The target was a nuclear transport factor 2 family protein from Bacteroidota: MTTQEIANRLFELCKQGQSETAHNELYAAEAISTEKNMQGGLETATGMDAIREKNKKFQSMVEEVHGGYTNAPTVFGPYIFMEMGMDATMKGMGRMNMVEMCQYETKDGKIISERFFY

The starting binder was a nanobody: QVQLVESGGGMVQPGGSLRLSCAASGFTLDNYVMSWVRRAPGKGPEWVSYILSFRYSKIYADSVKGRFTISRDNAKNTLYLQMNSLKPEDTALYYCARYKNIRTGPPSYWGQGTQVTVSS

Folding the sequences together gives this model.
């Protein structure tokens, strides 16, 4: 799959809430996921078991959803950029307007890295 | 104009199953946070489930986790709720809801609802 084909498929699966399908079809087995930790540094989850667990943890923290959006991806070289936002009340943290840019890096027809900027 | 039309409700015995559908027109539902909300007799509205694109999220109220599954079919512009292992406390009017797009701002909208009655 080209980077553009991966981007198109990724967007459709995001819109359907099909994380397991996306991880199985589009991600390399040793893909990494990086985002800001609570201390302002970076945390990296390595491998698909860690990525799936991080996703499950995120979903478990949502107390109530008030709205959201996802924009169509932009492709640049081997990279995919996709802006998304969520207005939600999170357990123990109150109501948050979360807006992030999601960057995905592709290699050999698979996503090898995802990074969330916020 | 925006329309959300729920269907698939009915009477069912405890332990049974129903599949609710919500046909959307006037907008593309996969661009929005969508939800099922229920209103039991004498109670205020209670959200049941959300589906949204943000980090592939499907979110369920604790009372329905493991029993209900939300999904959507973009080709049919239709939202679904598969309800299994139904209990009398699931008796309610079930609404399909579209939540606002927090960037572009169209307001929230909900349908008229479909009745689910679970009794012996």
């Amino acid at each position: 799959m080209t980077t553009q084909e991966i981007a198109n498929r990724l967007f459709e699966l995001c819109k359907q809430g099909q994380s397991e399908t996306a991880h199985n079809e589009l991600y390399a087995a040793e893909a990494i996921s990086t985002e800001k930790n609570m201390q302002g540094g970076l945390e990296t989850a390595t491998g698909m078991d860690a990525i799936r667990e991080k996703n499950k943890k995120f979903q478990s923290m949502v107390e109530e959803v008030h709205g959201g959006y996802t924009n169509a991806p932009t492709v640049f070289g081997p990279y995919i950029f996709m802006e998304m936002g969520m207005d939600a009340t999170m357990k123990g943290m109150g109501r948050m307007n979360m807006v992030e840019m999601c960057q995905y890096e592709t290699k050999d027809g698979k996503i090898i890295s995802e990074r969330f900027f916020y | 104009q925006v329309q959300l039309v729920e269907s698939g409700g009915g009477m069912v015995q405890p332990g049974g199953s129903l599949r609710l559908s919500c046909a959307a027109s006037g907008f593309t539902l996969d661009n929005y946070v969508m939800s099922w909300v229920r209103r039991a007799p004498g109670k205020g509205p209670e959200w049941v489930s959300y589906i949204l694109s943000f980090r592939y999220s499907k979110i369920y109220a604790d009372s329905v986790k493991g029993r209900f599954t939300i999904s959507r079919d973009n080709a049919k512009n239709t939202l679904y709720l598969q309800m299994n292992s139904l209990k009398p406390e699931d008796t309610a009017l079930y609404y399909c809801a579209r939540y606002k797009n927090i960037r572009t701002g169209p307001p929230s909208y909900w349908g008229q609802g479909t009745q689910v009655t679970v009794s012996s």

The site centred on the target's strands around V65 to T70 and E83 to D87, bordered by helical residues near K15 and F58. The nanobody covered it mainly with CDR2, helped by CDR1 and CDR3. Residues are numbered sequentially along each chain rather than by an antibody scheme. Every structure and every effect on binding here was computed, not measured.

The first variant combined Y56G and Y99L, and its computed binding was far weaker than the start's. The binder's Y56 had rested against target L10, C14, S19 and A22, its backbone hydrogen bonded to Q59, while Y99 in CDR3 had leaned on target H66. The variant could not be placed reliably, and the loss could not be assigned to either substitution.

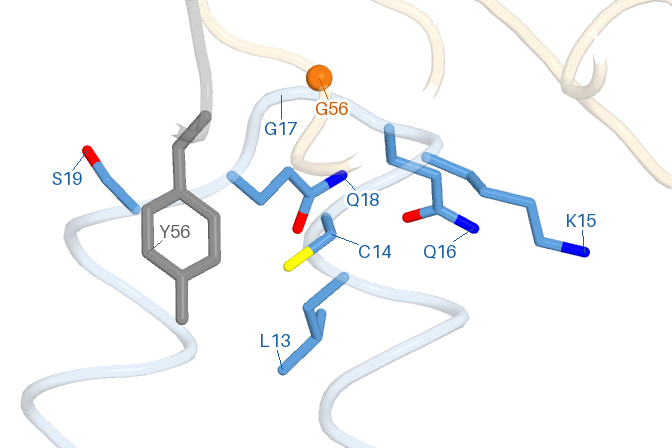
Y56G laid onto the earlier pose beside target L13 to S19, with the old side chain gray, the new residue orange and the target blue. In every panel, a dashed line is a polar contact in that particular model; a bond that most other predictions lack is treated as absent in the text.

With L52H, predicted binding worsened sharply against the start. The binder's L52 had made a nonpolar contact with target M86. No dependable arrangement emerged for the histidine, but a polar, rigid ring was plausibly a poor replacement for leucine against a methionine.

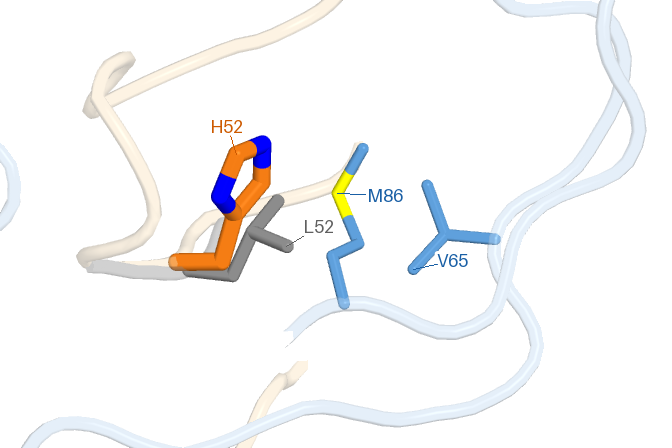
L52H with target V65 and M86.

Introduced alone into the starting design, Y56N produced a large loss in modelled binding. Asparagine presumably gave up the tyrosine's contacts around target C14 and S19 without supplying anything in return, though the complex was too uncertain to confirm that.

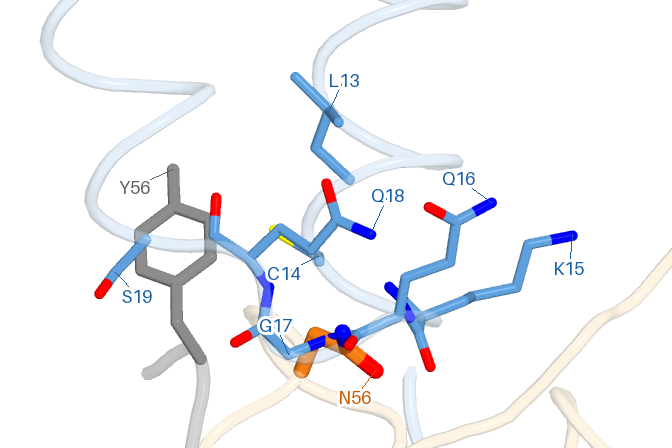
Y56N laid onto the earlier pose, with target L13 to S19.

Between D30S and the start, the predicted advantage went to the start. D30 in CDR1 had formed a salt bridge with target K15 while lying near the like charge of E12. The serine's contacts were unresolved, but the result suggested that the bridge was worth more than relief from that repulsion.

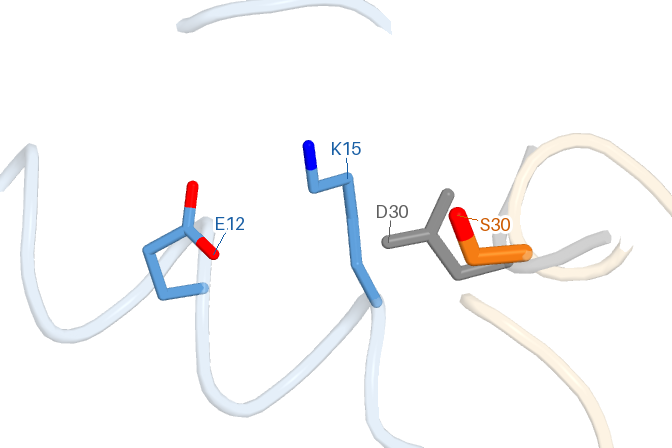
D30S with target E12 and K15.

For V33F with Y50E, computed binding was much weaker than the start's. The binder's V33 had fitted against target V65, G67 and G68, and its Y50 had touched V65 and hydrogen bonded to that residue's backbone. Phenylalanine may have crowded the strand, and glutamate may have been unable to replace the tyrosine, but the variant had no settled position from which to judge.

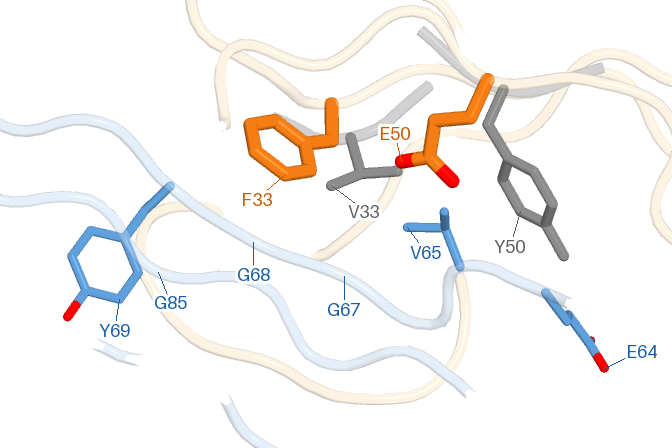
V33F and Y50E with target residues including V65, G67 and G68.

Pairing F54V with R55K greatly worsened predicted binding relative to the start. The binder's F54 had nestled among target F58, M84, G85, M86, M98 and E100. Its neighbour R55 had formed salt bridges with target E35 and E100 and lain against F58 and F116. The new contacts could not be trusted, but valine offers less nonpolar surface, and lysine keeps the charge without arginine's broad hydrogen bonding group, so either could have mattered.

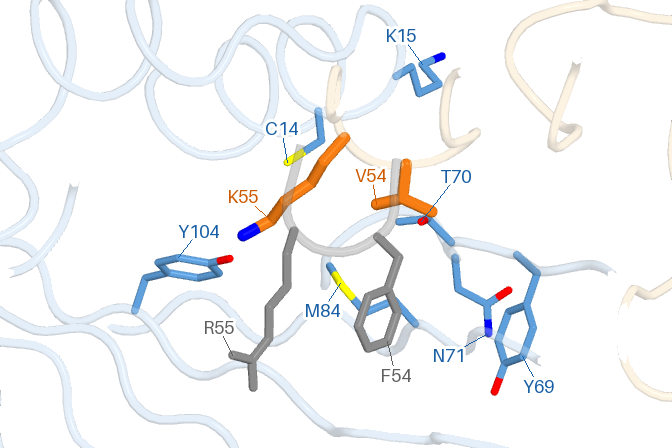
F54V and R55K laid onto the earlier pose, with target residues including K15, Y69, T70 and M84.

Putting Y50R and Y56H into the start brought a steep drop in expected binding. Both tyrosines had been engaged, one at target V65 and the other around C14 and S19. With no reliable placement for the variant, the effects of the arginine and the histidine could not be separated.

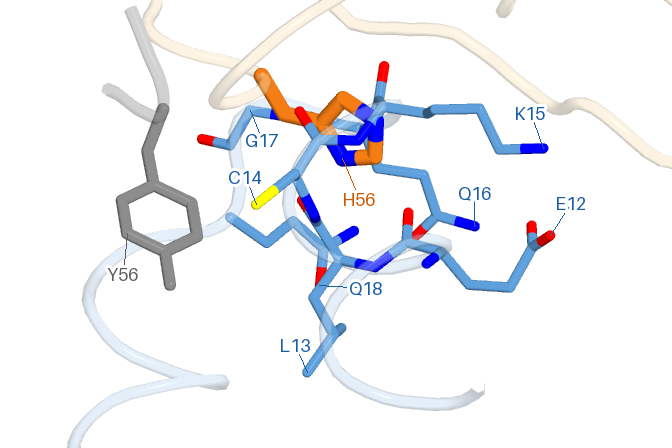
Y56H laid onto the earlier pose, with target E12 to Q18.

Set against V33S with R55V, the start held a wide predicted advantage. Valine at binder position 55 could not pair with target E35 or E100, and serine at 33 offered less nonpolar surface to target V65. Both were reasonable explanations, although the model found no convincing complex.

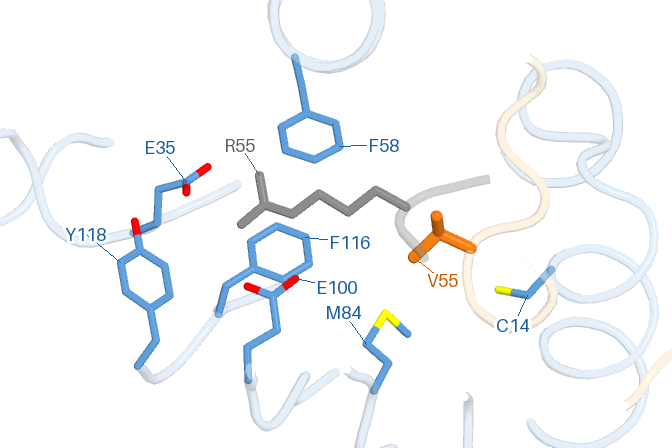
R55V laid onto the earlier pose, with target residues including E35, F58, E100 and F116.

Y56G with K58I gave far tighter computed binding than the start and became the best design so far. The tyrosine's contacts were gone, but the backbone of G56 now hydrogen bonded to both the backbone and the side chain of target S19. I58 lay against target G17, as the lysine had. Elsewhere in the binder, I51 reached target Q16, and S53 exchanged its packing against C14 and T70 for hydrogen bonds to T70.

Glycine probably let the loop approach S19 in a way that residues with side chains could not. Yet Y56G had fared badly alongside Y99L, so either losing Y99 had been costly, or the gain depended on I58, or both.

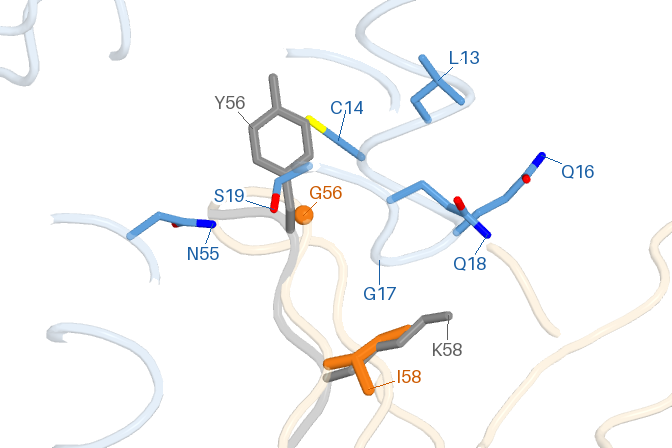
Y56G and K58I with target residues including Q16, G17 and S19.

On that new background, L52P with I102V made predicted binding much worse. The binder's L52 had touched target M86, and I102 had lain across G67, Y69, M86 and D87. Proline may have distorted CDR2, and the shorter valine may have loosened the fit of CDR3, but no trustworthy structure distinguished these possibilities.

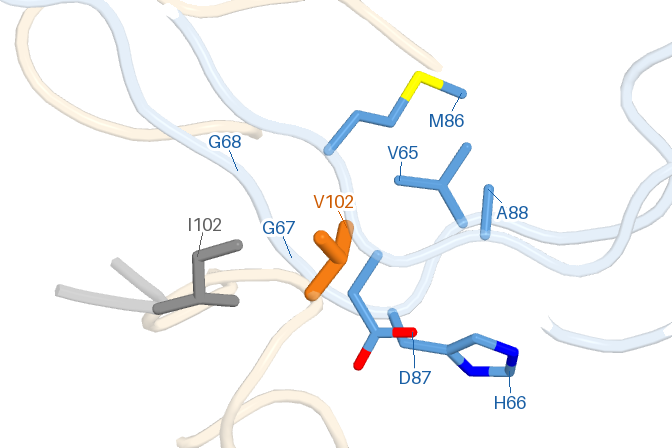
I102V laid onto the earlier pose, with target residues including G67, M86 and D87.

Adding F54V and I58W to the best design so far caused a large loss of modelled binding. V54 still touched target F58, M84, G85 and M86 but no longer reached E100, while W58 contacted Q16 as well as G17. The binder's S53 traded its side-chain hydrogen bond to target T70 for one to the backbone of G85, and V33 lost target G67. F54V had now appeared in two poor variants, suggesting that valine underfilled the pocket, though it was never tested alone.

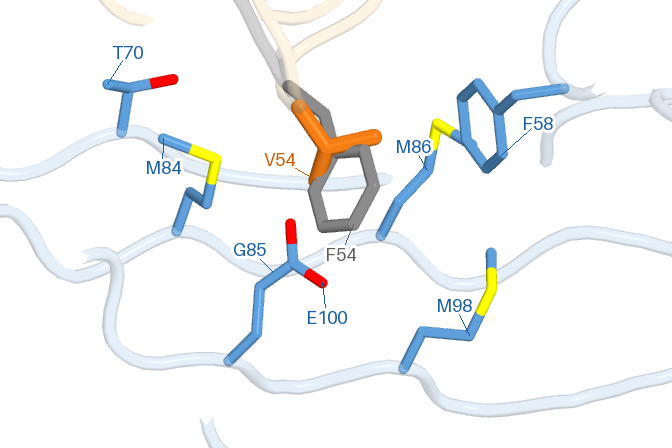
F54V with target residues including F58, M84, M86 and E100.

For L52Y with S53D, the prediction strongly favored the best design so far. The binder's S53 had touched target K15 and hydrogen bonded to T70, with L52 next door against M86. The variant's position was uncertain, but a bulkier ring and a partly buried charge could each have disturbed this close fit.

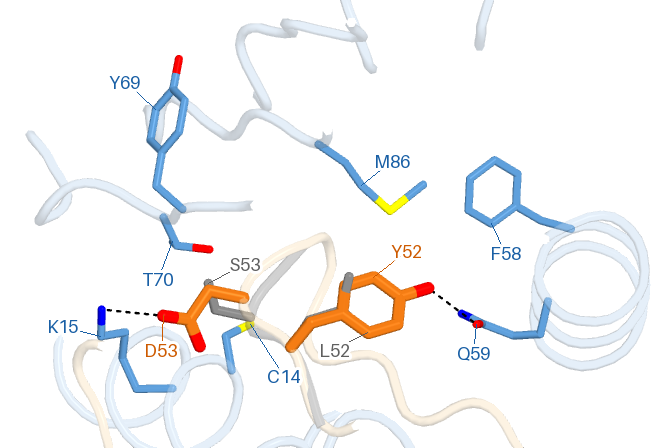
L52Y and S53D with target residues including K15, T70 and M86.

Computed binding for Y99V with K100D was far weaker than for the best design so far. The binder's Y99 had rested on target H66, whereas K100 had only grazed H66, G67 and G68. No clear binding mode remained. Together with the earlier Y99L variant, this pointed to a need for the aromatic ring, although the new negative charge could also have contributed.

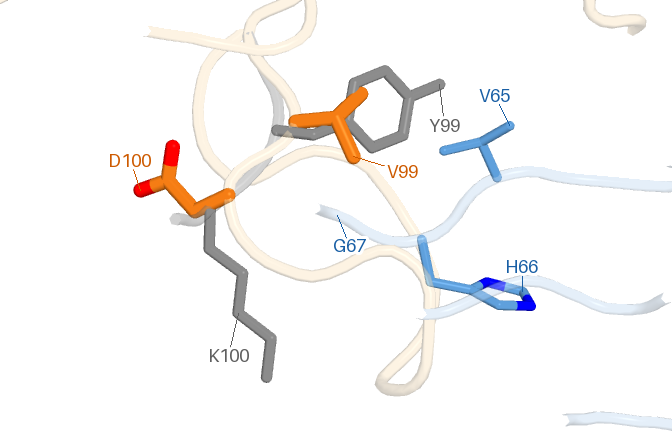
Y99V and K100D laid onto the earlier pose, with target V65, H66 and G67.

With K100P alone, predicted binding improved, and this variant became the best design so far. In place of the lysine's glancing contact, P100 made a backbone-to-backbone hydrogen bond with target G68. Proline has no amide hydrogen, so its carbonyl would be the acceptor, and its ring probably held CDR3 in a suitable shape. In CDR1, N31 also gained contact with target K15 and a hydrogen bond to the backbone of T70.

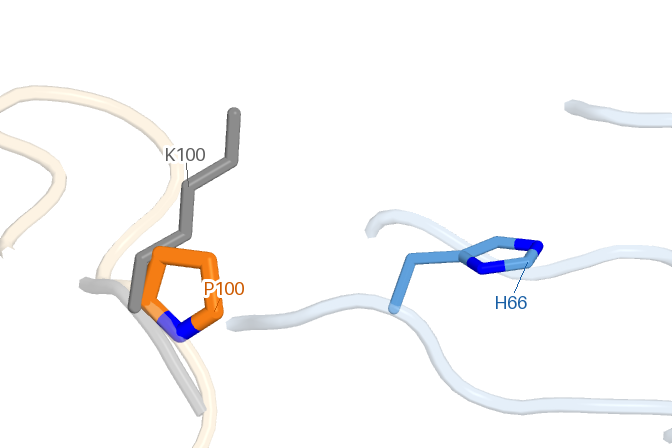
K100P with target H66.

Introduced together, S57M and P106S produced a further gain in modelled binding, and both were carried forward. The binder's S57 had scarcely reached target G17, F58 and Q59, whereas the longer methionine settled against F58 and Q59. Nearby, L52 gained target V65 and the backbone of F54 hydrogen bonded to T70, while a few contacts, including that of N31 with target K15, were lost. Position 106 made no lasting contact before or after, so M57 was the likelier contributor, though no variant isolated it.

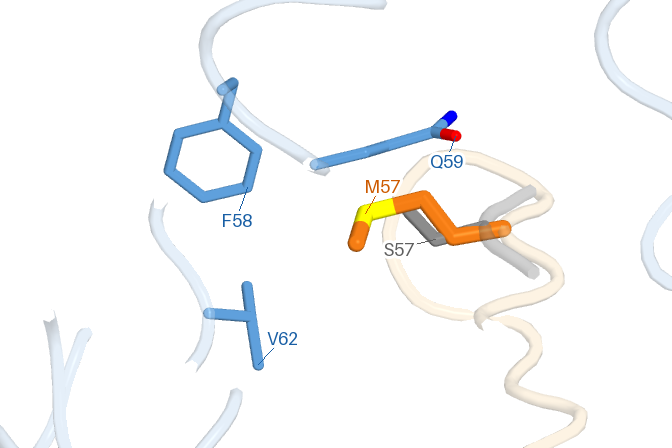
S57M with target F58, Q59 and V62.

Compared with I51F plus M57T, the best design so far kept a large predicted advantage. F51 touched target Q16 and G17 just as the isoleucine had, while T57 kept Q59 but lost F58. The binder's V33 also lost target V65 and G67, and S53 lost K15, although F54 gained M98. The shorter threonine, a shift imposed by the larger phenylalanine, or both could have been responsible.

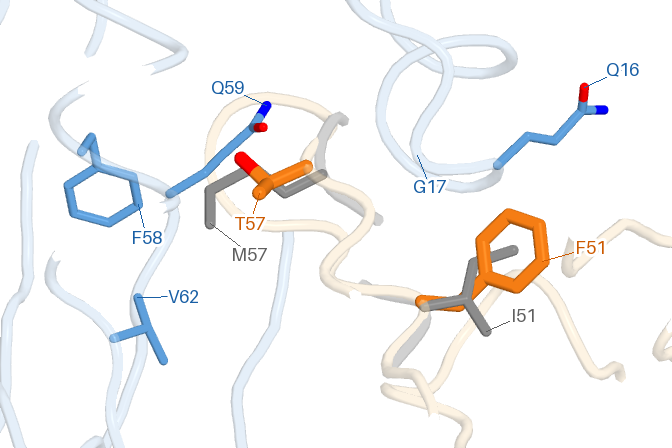
I51F and M57T with target Q16, G17, F58, Q59 and V62.

The best design overall carried Y56G, S57M, K58I, K100P and P106S, and was predicted to bind far better than the start, with a confidently modelled interface: QVQLVESGGGMVQPGGSLRLSCAASGFTLDNYVMSWVRRAPGKGPEWVSYILSFRGMIIYADSVKGRFTISRDNAKNTLYLQMNSLKPEDTALYYCARYPNIRTGSPSYWGQGTQVTVSS

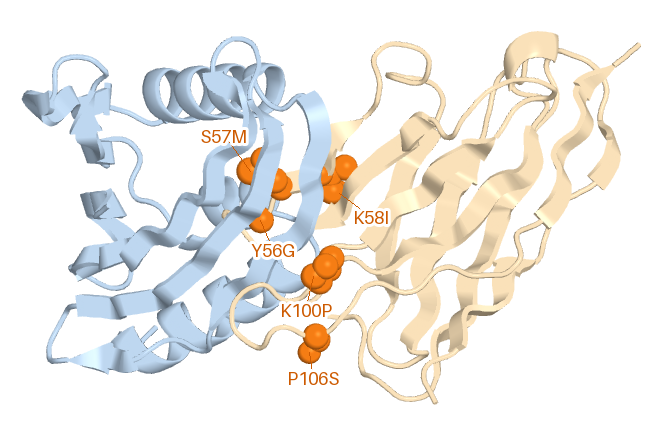
The whole final complex, with the target pale blue, the binder pale orange and the side chains that differ from the start as orange spheres.

The predictions favored a binder whose CDR2 carried much of the interface. That meant leucine at 52 against target M86, a small hydroxyl side chain at 53 for T70, an aromatic ring at 54 among F58, M84 and M86, and arginine at 55 for E35 and E100. The loop did best with glycine at 56 beside target S19, paired with isoleucine at 58, and with a long, flexible nonpolar side chain at 57 reaching target F58. Along the target's V65 to Y69 strand, the favored binder residues were a compact V33, tyrosines at 50 and 99, proline at 100 and isoleucine at 102, while an acidic residue at 30 suited target K15.

The clearest things to avoid, from single substitutions, were histidine at 52, asparagine at 56 and serine at 30. With less certainty about the individual culprits, the paired predictions also argued against shrinking F54 or Y99, replacing Y50 or R55, and adding bulk or charge where small binder residues lay close to the target's strands.